Nanobody variants against a RelE/ParE family toxin

The nanobody covers a patch of strands and adjoining loops on a RelE/ParE family toxin from Campylobacterota. Hydrophobic side chains make up much of this surface, with several acidic ones beside them.

Toxin sequence: MKIIKNISFDDNLLSILKYISKDSISRAKNFKNQLDKKIKNIPNMPFKARQSIHFNDIFVRDLIFKGYTIPYLIDEDLDVIVILDIFKWQTR

Starting nanobody sequence: QLQLVESGGGLVQAGGSLRLSCTASGSAYSMGWFRQGPGKEREFVAVIYIQFGVTYYVDSVKGRFTISRDNAKNTLYLQMNSLKSEDTAVYYCAATVAPNTHEYYWGKGTRVTVSS

The predicted pose of the binder on its target:
């Protein structure tokens, strides 16, 4: 499966990396590298992550990484994974 | 019962440009373009996932073709630039009404011929 990324994911990830970099550039690089590995692995078991609580769609899954939520869409007809966003879930 | 009506096909010289249009009769989950060249199987060209605004292209057209949508007119466009003879095909507008239904709604197609 090919992985494509929504602009919202790219923009929000950049903001998260800038925030972490203020504390430590090394931690920001590690965060990105670990996240990239998790995303690259999604095609091996696309339905492993639970159905997203943020969308009414069983083909949208939530990858949880270091307290962040990364919703992604599985398109089996085109053999594509679409990374939709990254955000921190608020519980209030 | 989603209906799709294409227009904009025609004859164009290699290196030229053409814009295809597709008007849908109702709401879709995704809309896109497929094409079928002479003696070939129908192949995917481009798609837009309407809710998310995400686009995806087959590698052979990336950088040359642009898919876009006018939500107010419920119309899908394919801007085709730097056309090659290999782009000669009948182009079909396609849509789904939900993800992973394995059921596409199809237009009748519009012919694009790229001459050298």
């Amino acid at each position: 499966m090919k992985i494509i990324k929504n602009i919202s994911f790219d923009d929000n990830l950049l903001s998260i990396l800038k925030y972490i970099s203020k504390d430590s550039i090394s931690r920001a690089k590690n965060f990105k590298n670990q996240l990239d590995k998790k995303i690259k692995n999604i095609p091996n078991m696309p339905f492993k992550a639970r159905q997203s609580i943020h969308f009414n769609d069983i083909f949208v899954r939530d990858l949880i990484f270091k307290g962040y939520t990364i919703p992604y869409l599985i398109d089996e007809d085109l053999d594509v994974i679409v990374i939709l966003d990254i955000f921190k879930w608020q519980t209030r | 019962q989603l209906q799709l009506v294409e227009s904009g096909g025609g004859l164009v010289q290699a290196g030229g440009s053409l814009r295809l249009s597709c008007t849908a009769s109702g709401s879709a989950y995704s809309m896109g373009w497929f094409r079928q060249g002479p003696g070939k199987e129908r192949e995917f060209v481009a798609v837009i996932y309407i809710q998310f605004g995400v686009t995806y292209y087959v590698d052979s057209v990336k950088g040359r073709f642009t898919i876009s949508r006018d939500n107010a007119k419920n119309t899908l466009y394919l801007q085709m630039n730097s056309l090659k003879s290999e782009d000669t095909a009948v182009y079909y507008c396609a849509a789904t009404v939900a993800p992973n239904t394995h059921e596409y709604y199809w237009g009748k197609g519009t012919r694009v011929t790229v001459s050298s």

The toxin's strands contribute K2, I4, V60, L73, I74, D75, V80 and V82, and its loops add N6, F55, D57, F59, E76, D77, L78 and L84. Numbering runs sequentially along each chain and follows no antibody scheme. Every structure and binding outcome here is computed, and none is measured. Each candidate is made from, and compared with, the parent sequence, meaning the best design so far. Mutations are always in the nanobody.

Y49, in CDR2, rests against toxin L73, D75 and V82 and hydrogen bonds to D75. H102, in CDR3, bonds to toxin D77 through both side chain and backbone. Is Y49W/H102G a gain, a loss or neutral for predicted binding?

It is a gain, and becomes the parent sequence. W49 keeps the tyrosine's contacts and also reaches toxin I4, L78 and V80, while G102 retains the backbone bond. The larger ring may cover the hydrophobic strands better, but this pair cannot show which mutation helps.

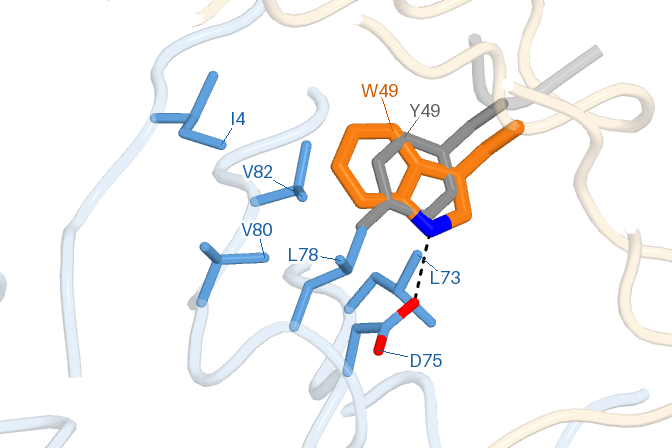
Y49W beside toxin I4, L73, D75, L78, V80 and V82, with the old side chain gray, the new one orange and toxin residues blue. Only one of the repeated predictions is pictured each time, with dashes for its possible hydrogen bonds; the description keeps to bonds found in a majority of the models.

Y29, in CDR1, only grazes toxin D57 and L73, whereas Y56, just past CDR2, lies against toxin K2, I4 and V80. Going by the prediction, is Y29M/Y56E something I'd regret ordering?

Probably, since predicted binding gets far worse and no reliable docking emerges. Replacing an aromatic ring with a charge beside I4 and V80 is a plausible cause, though Y29M may contribute.

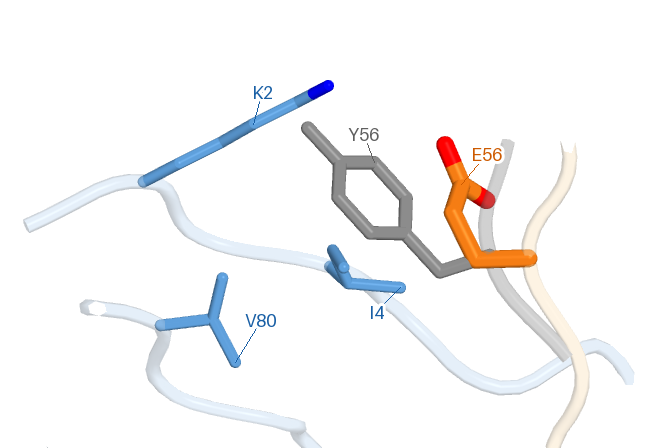
Y56E with toxin K2, I4 and V80.

P99, in CDR3, touches toxin F59. Does P99W tend to improve or spoil modelled binding?

It seems to do neither, so the parent sequence stays. W99 contacts toxin L73 as well as F59, but nanobody D59 loses its salt bridge to toxin K2. The two changes may offset each other.

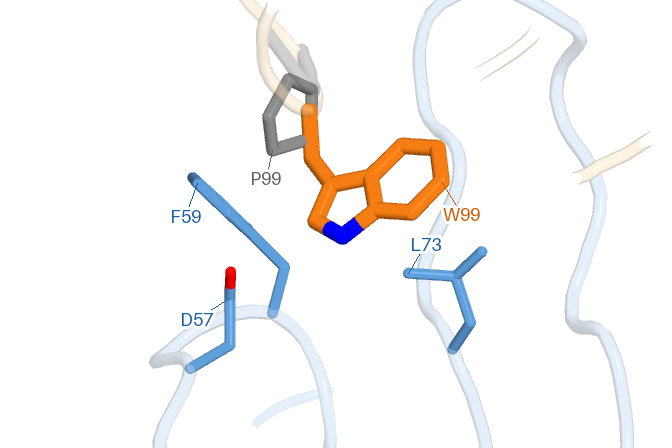
P99W with toxin D57, F59 and L73.

V47, just before CDR2, meets toxin L78, and V54, within that loop, meets toxin N6 and V82. Would you call V47M/V54Y a gain, a loss or neutral?

It is a large predicted loss, and the nanobody can no longer be placed with confidence. One or both sites may lack room for a bigger side chain.

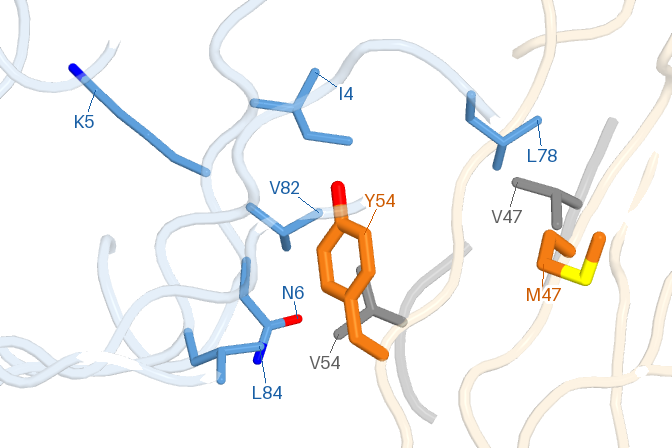
V47M/V54Y with toxin I4, K5, N6, L78, V82 and L84.

T101, in CDR3, brushes toxin D77. Would I regret ordering T101S?

Not really, as predicted binding is about the same, and the parent sequence is kept. Serine makes the same glancing contact, which suggests that threonine's methyl group does little here.

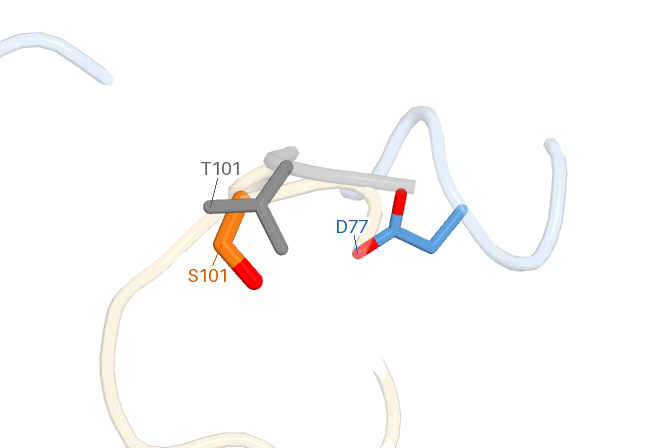
T101S beside toxin D77.

Nanobody P99 still sits against toxin F59. Can you tell whether P99L is likely to help or harm binding?

It helps in the prediction and is carried forward. L99 contacts toxin F59, L73 and D75, and nanobody Y29 settles against toxin D57. Tryptophan also reaches L73 without benefit, so leucine's advantage probably lies in how its smaller, flexible side chain fits.

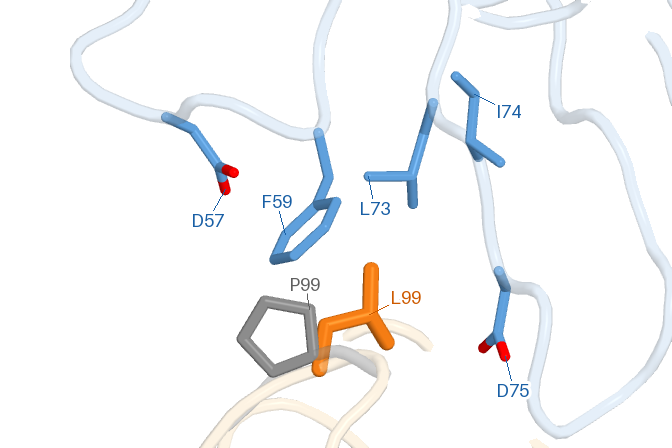
P99L among toxin D57, F59, L73, I74 and D75.

W49 now spans toxin I4, L73, D75, V80 and V82 and donates a hydrogen bond to D75. Does W49I count as a gain, a loss or neutral?

It counts as a large loss in computed binding. I49 reaches only L73 and cannot form the bond. Nanobody N100 gains a bond to the backbone of toxin D77, while nanobody Y29 slips off toxin D57. Isoleucine seems to supply neither the breadth nor the polar group this site favors.

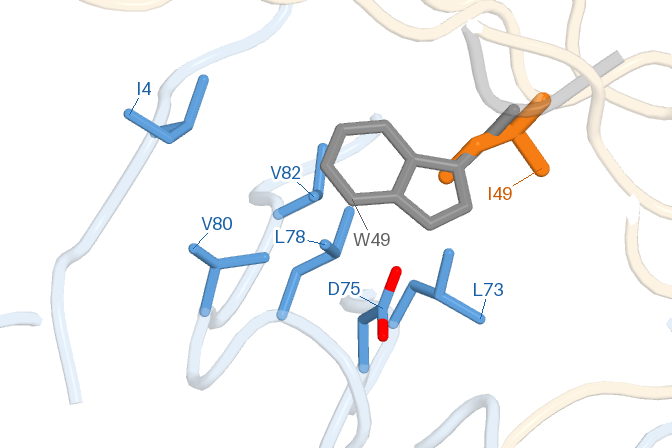
W49I with toxin I4, L73, D75, L78, V80 and V82.

Starting again from W49, with its spread across the strands and its bond to toxin D75, is W49Y an order I'd regret?

Not really, because predicted binding hardly moves, and W49 stays. Y49 contacts toxin L73, D75 and V82 and preserves the bond. Nanobody Y29 and A98 pick up toxin F59, while nanobody N100 loses it and L99 leaves toxin L73. An aromatic ring with a donor appears sufficient. This hints that H102G contributes to the earlier paired gain, although position 99 differs between the comparisons.

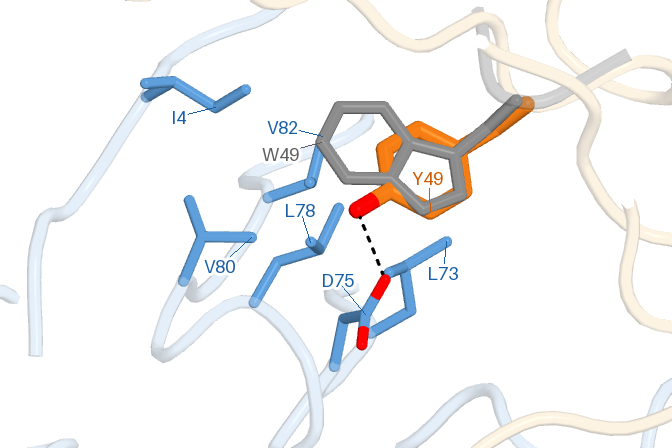
W49Y with toxin I4, L73, D75, L78, V80 and V82.

W49L replaces the same tryptophan, which lies over the hydrophobic strands and bonds to toxin D75. Should we expect it to improve or spoil binding?

It spoils predicted binding badly. L49 scarcely reaches toxin L73, and nanobody N100 and Y29 change contacts as they do with isoleucine. Hydrophobicity alone seems inadequate, though these candidates do not separate the value of the ring from that of its hydrogen bond.

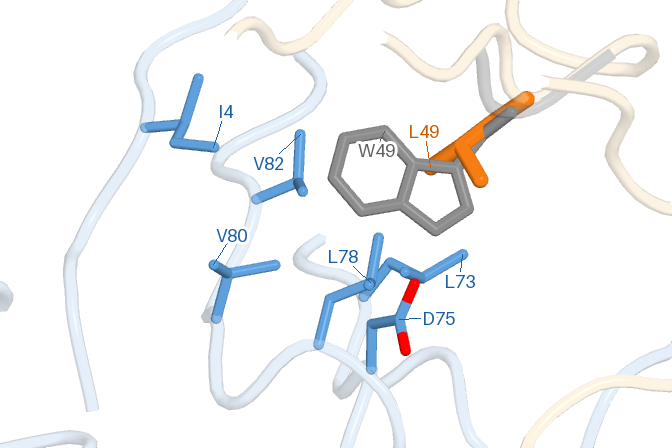
W49L with toxin I4, L73, D75, L78, V80 and V82.

Y104, near the end of CDR3, leans on toxin D77. Is Y104L a gain, a loss or neutral?

It is a predicted loss. L104 makes no lasting contact, nanobody Y29 parts from toxin D57, and nanobody F44 parts from toxin L78. The tyrosine may both cover the toxin loop and steady the wider interface.

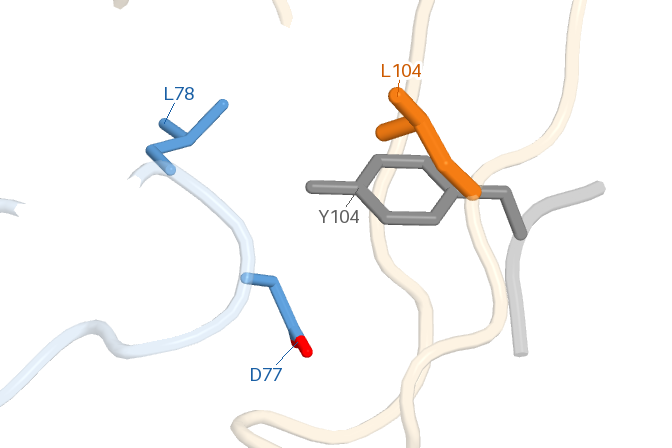
Y104L beside toxin D77 and L78.

N100, in CDR3, nestles against toxin F59 and E76. Its side chain hydrogen bonds to the backbone of toxin I74 and E76, and its own backbone bonds to toxin D77. Would I be sorry to have ordered N100Y?

Probably, for modelled binding is far worse. Y100 still touches F59 and E76, but the hydrogen bonds vanish. A bulky ring presumably cannot approach the toxin backbone as the short amide does.

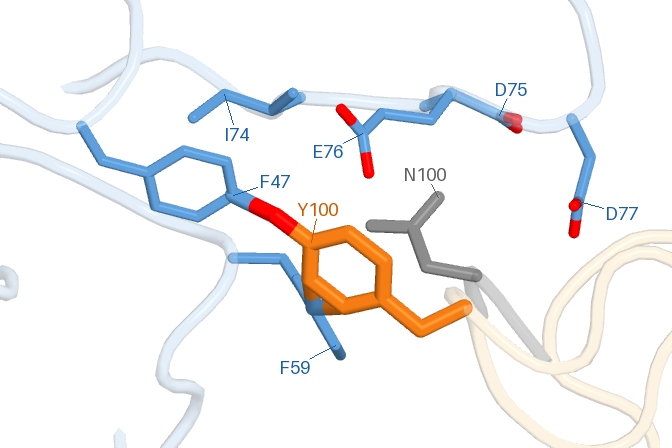
N100Y with toxin F47, F59, I74, D75, E76 and D77.

A98, also in CDR3, has no stable contact with the toxin. Does A98R tend to strengthen or weaken predicted binding?

It tends to strengthen it, and joins the parent sequence. R98 has no stable contact either, so the contacts do not explain the result. Longer-range attraction to the acidic surface or an effect on loop shape is possible.

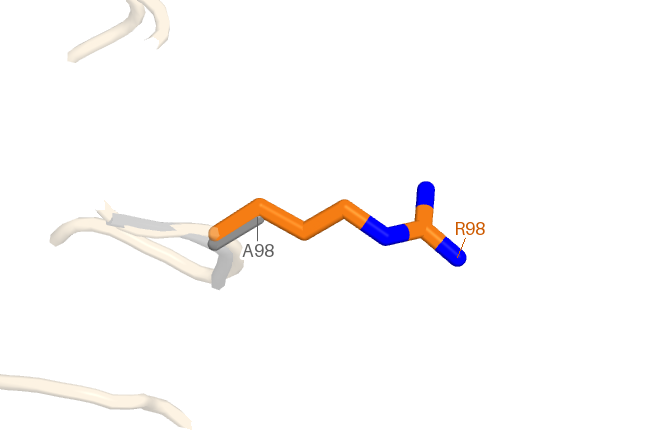
A98R, with no toxin residue near enough to draw.

In this parent sequence, N100 keeps its contact with toxin F59 and its bonds to toxin I74, E76 and D77. How would you class N100K: gain, loss or neutral?

The prediction is a loss. K100 retains only the F59 contact. Nanobody W49 gains toxin L78, but nanobody L99 loses toxin L73. Even beside acidic residues, a positive charge apparently cannot replace the amide's hydrogen bonds.

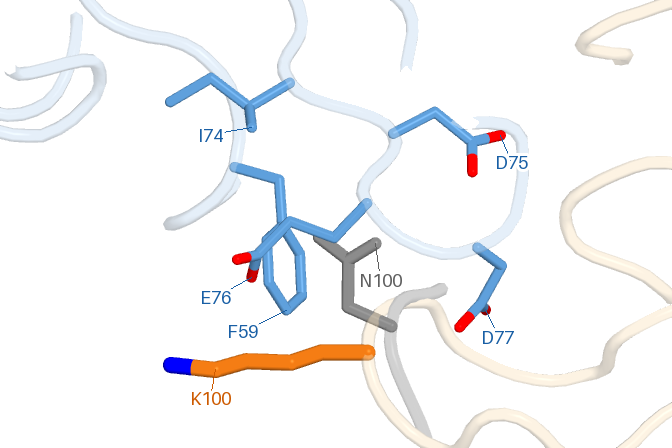
N100K with toxin F59, I74, D75, E76 and D77.

Nanobody T101 still only skims toxin D77. Would ordering T101R be cause for regret?

Not really, since computed binding is essentially unchanged, and T101 remains. Arginine skims D77 just as lightly. Together with the serine result, this suggests a tolerant position where added positive charge brings no advantage.

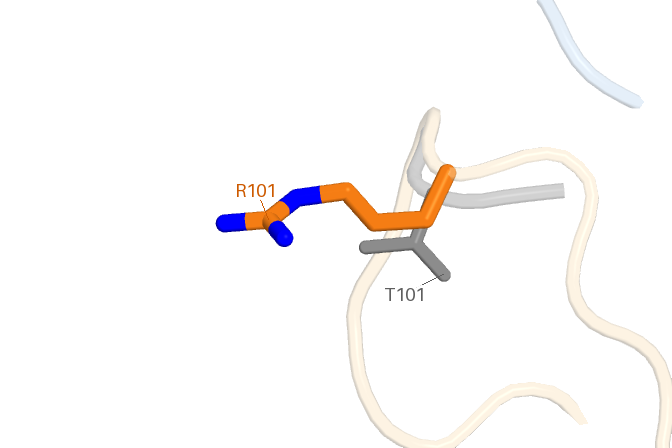
T101R, with no toxin residue close enough to show.

T96, early in CDR3, makes faint contact with toxin D77. Is T96E likely to improve binding or spoil it?

It is predicted to spoil it severely. E96 finds no steady partner, and the nanobody shifts on the toxin. Repulsion from the acidic stretch around D77 is a reasonable guess, as is a disturbed CDR3 conformation.

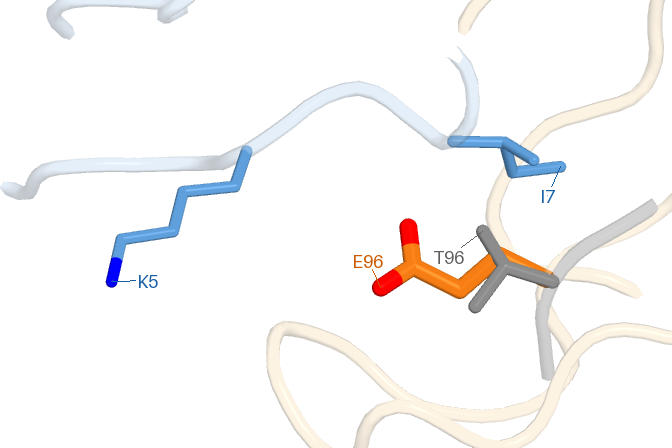
T96E with toxin K5 and I7, the old nanobody overlaid on the new pose.

N100I replaces the asparagine that touches toxin F59 and bonds to toxin I74, E76 and D77. Is this candidate a gain, a loss or neutral?

It is a large predicted loss. I100 holds no steady contact, and nanobody L99 loses toxin D75, although nanobody W49 gains toxin L78. Isoleucine is close to asparagine in size, so the missing amide is the likeliest common cause with tyrosine and lysine.

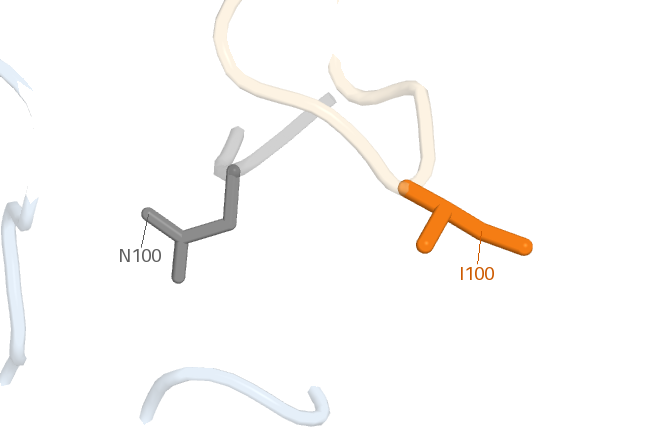
N100I, with the old nanobody overlaid on the new pose and no toxin residue near enough to draw.

The best design overall carries Y49W/A98R/P99L/H102G. Its predicted binding is far better than that of the starting sequence, and its interface is modelled with confidence.

Final nanobody sequence: QLQLVESGGGLVQAGGSLRLSCTASGSAYSMGWFRQGPGKEREFVAVIWIQFGVTYYVDSVKGRFTISRDNAKNTLYLQMNSLKSEDTAVYYCAATVRLNTGEYYWGKGTRVTVSS

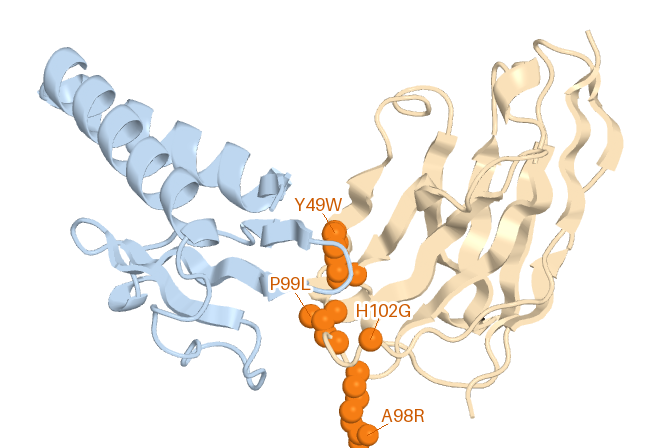
The final complex, with the toxin pale blue, the nanobody pale orange and side chains that differ from the start as orange spheres.

Against this toxin, the predictions favor an aromatic hydrogen bond donor, tryptophan or tyrosine, at nanobody position 49, covering the hydrophobic strands and bonding to toxin D75. In CDR3 they favor leucine at 99 against toxin F59 and L73, asparagine at 100 to grip the toxin backbone, and tyrosine at 104 against toxin D77. Arginine at 98 helps for uncertain reasons, glycine at 102 suffices for a backbone bond, and 101 accepts serine or arginine.

The predictions disfavor leucine or isoleucine at 49, replacement of the amide at 100, leucine at 104 and glutamate at 96. They also support keeping nanobody Y29, V47, V54 and Y56, though that evidence comes only from paired mutations.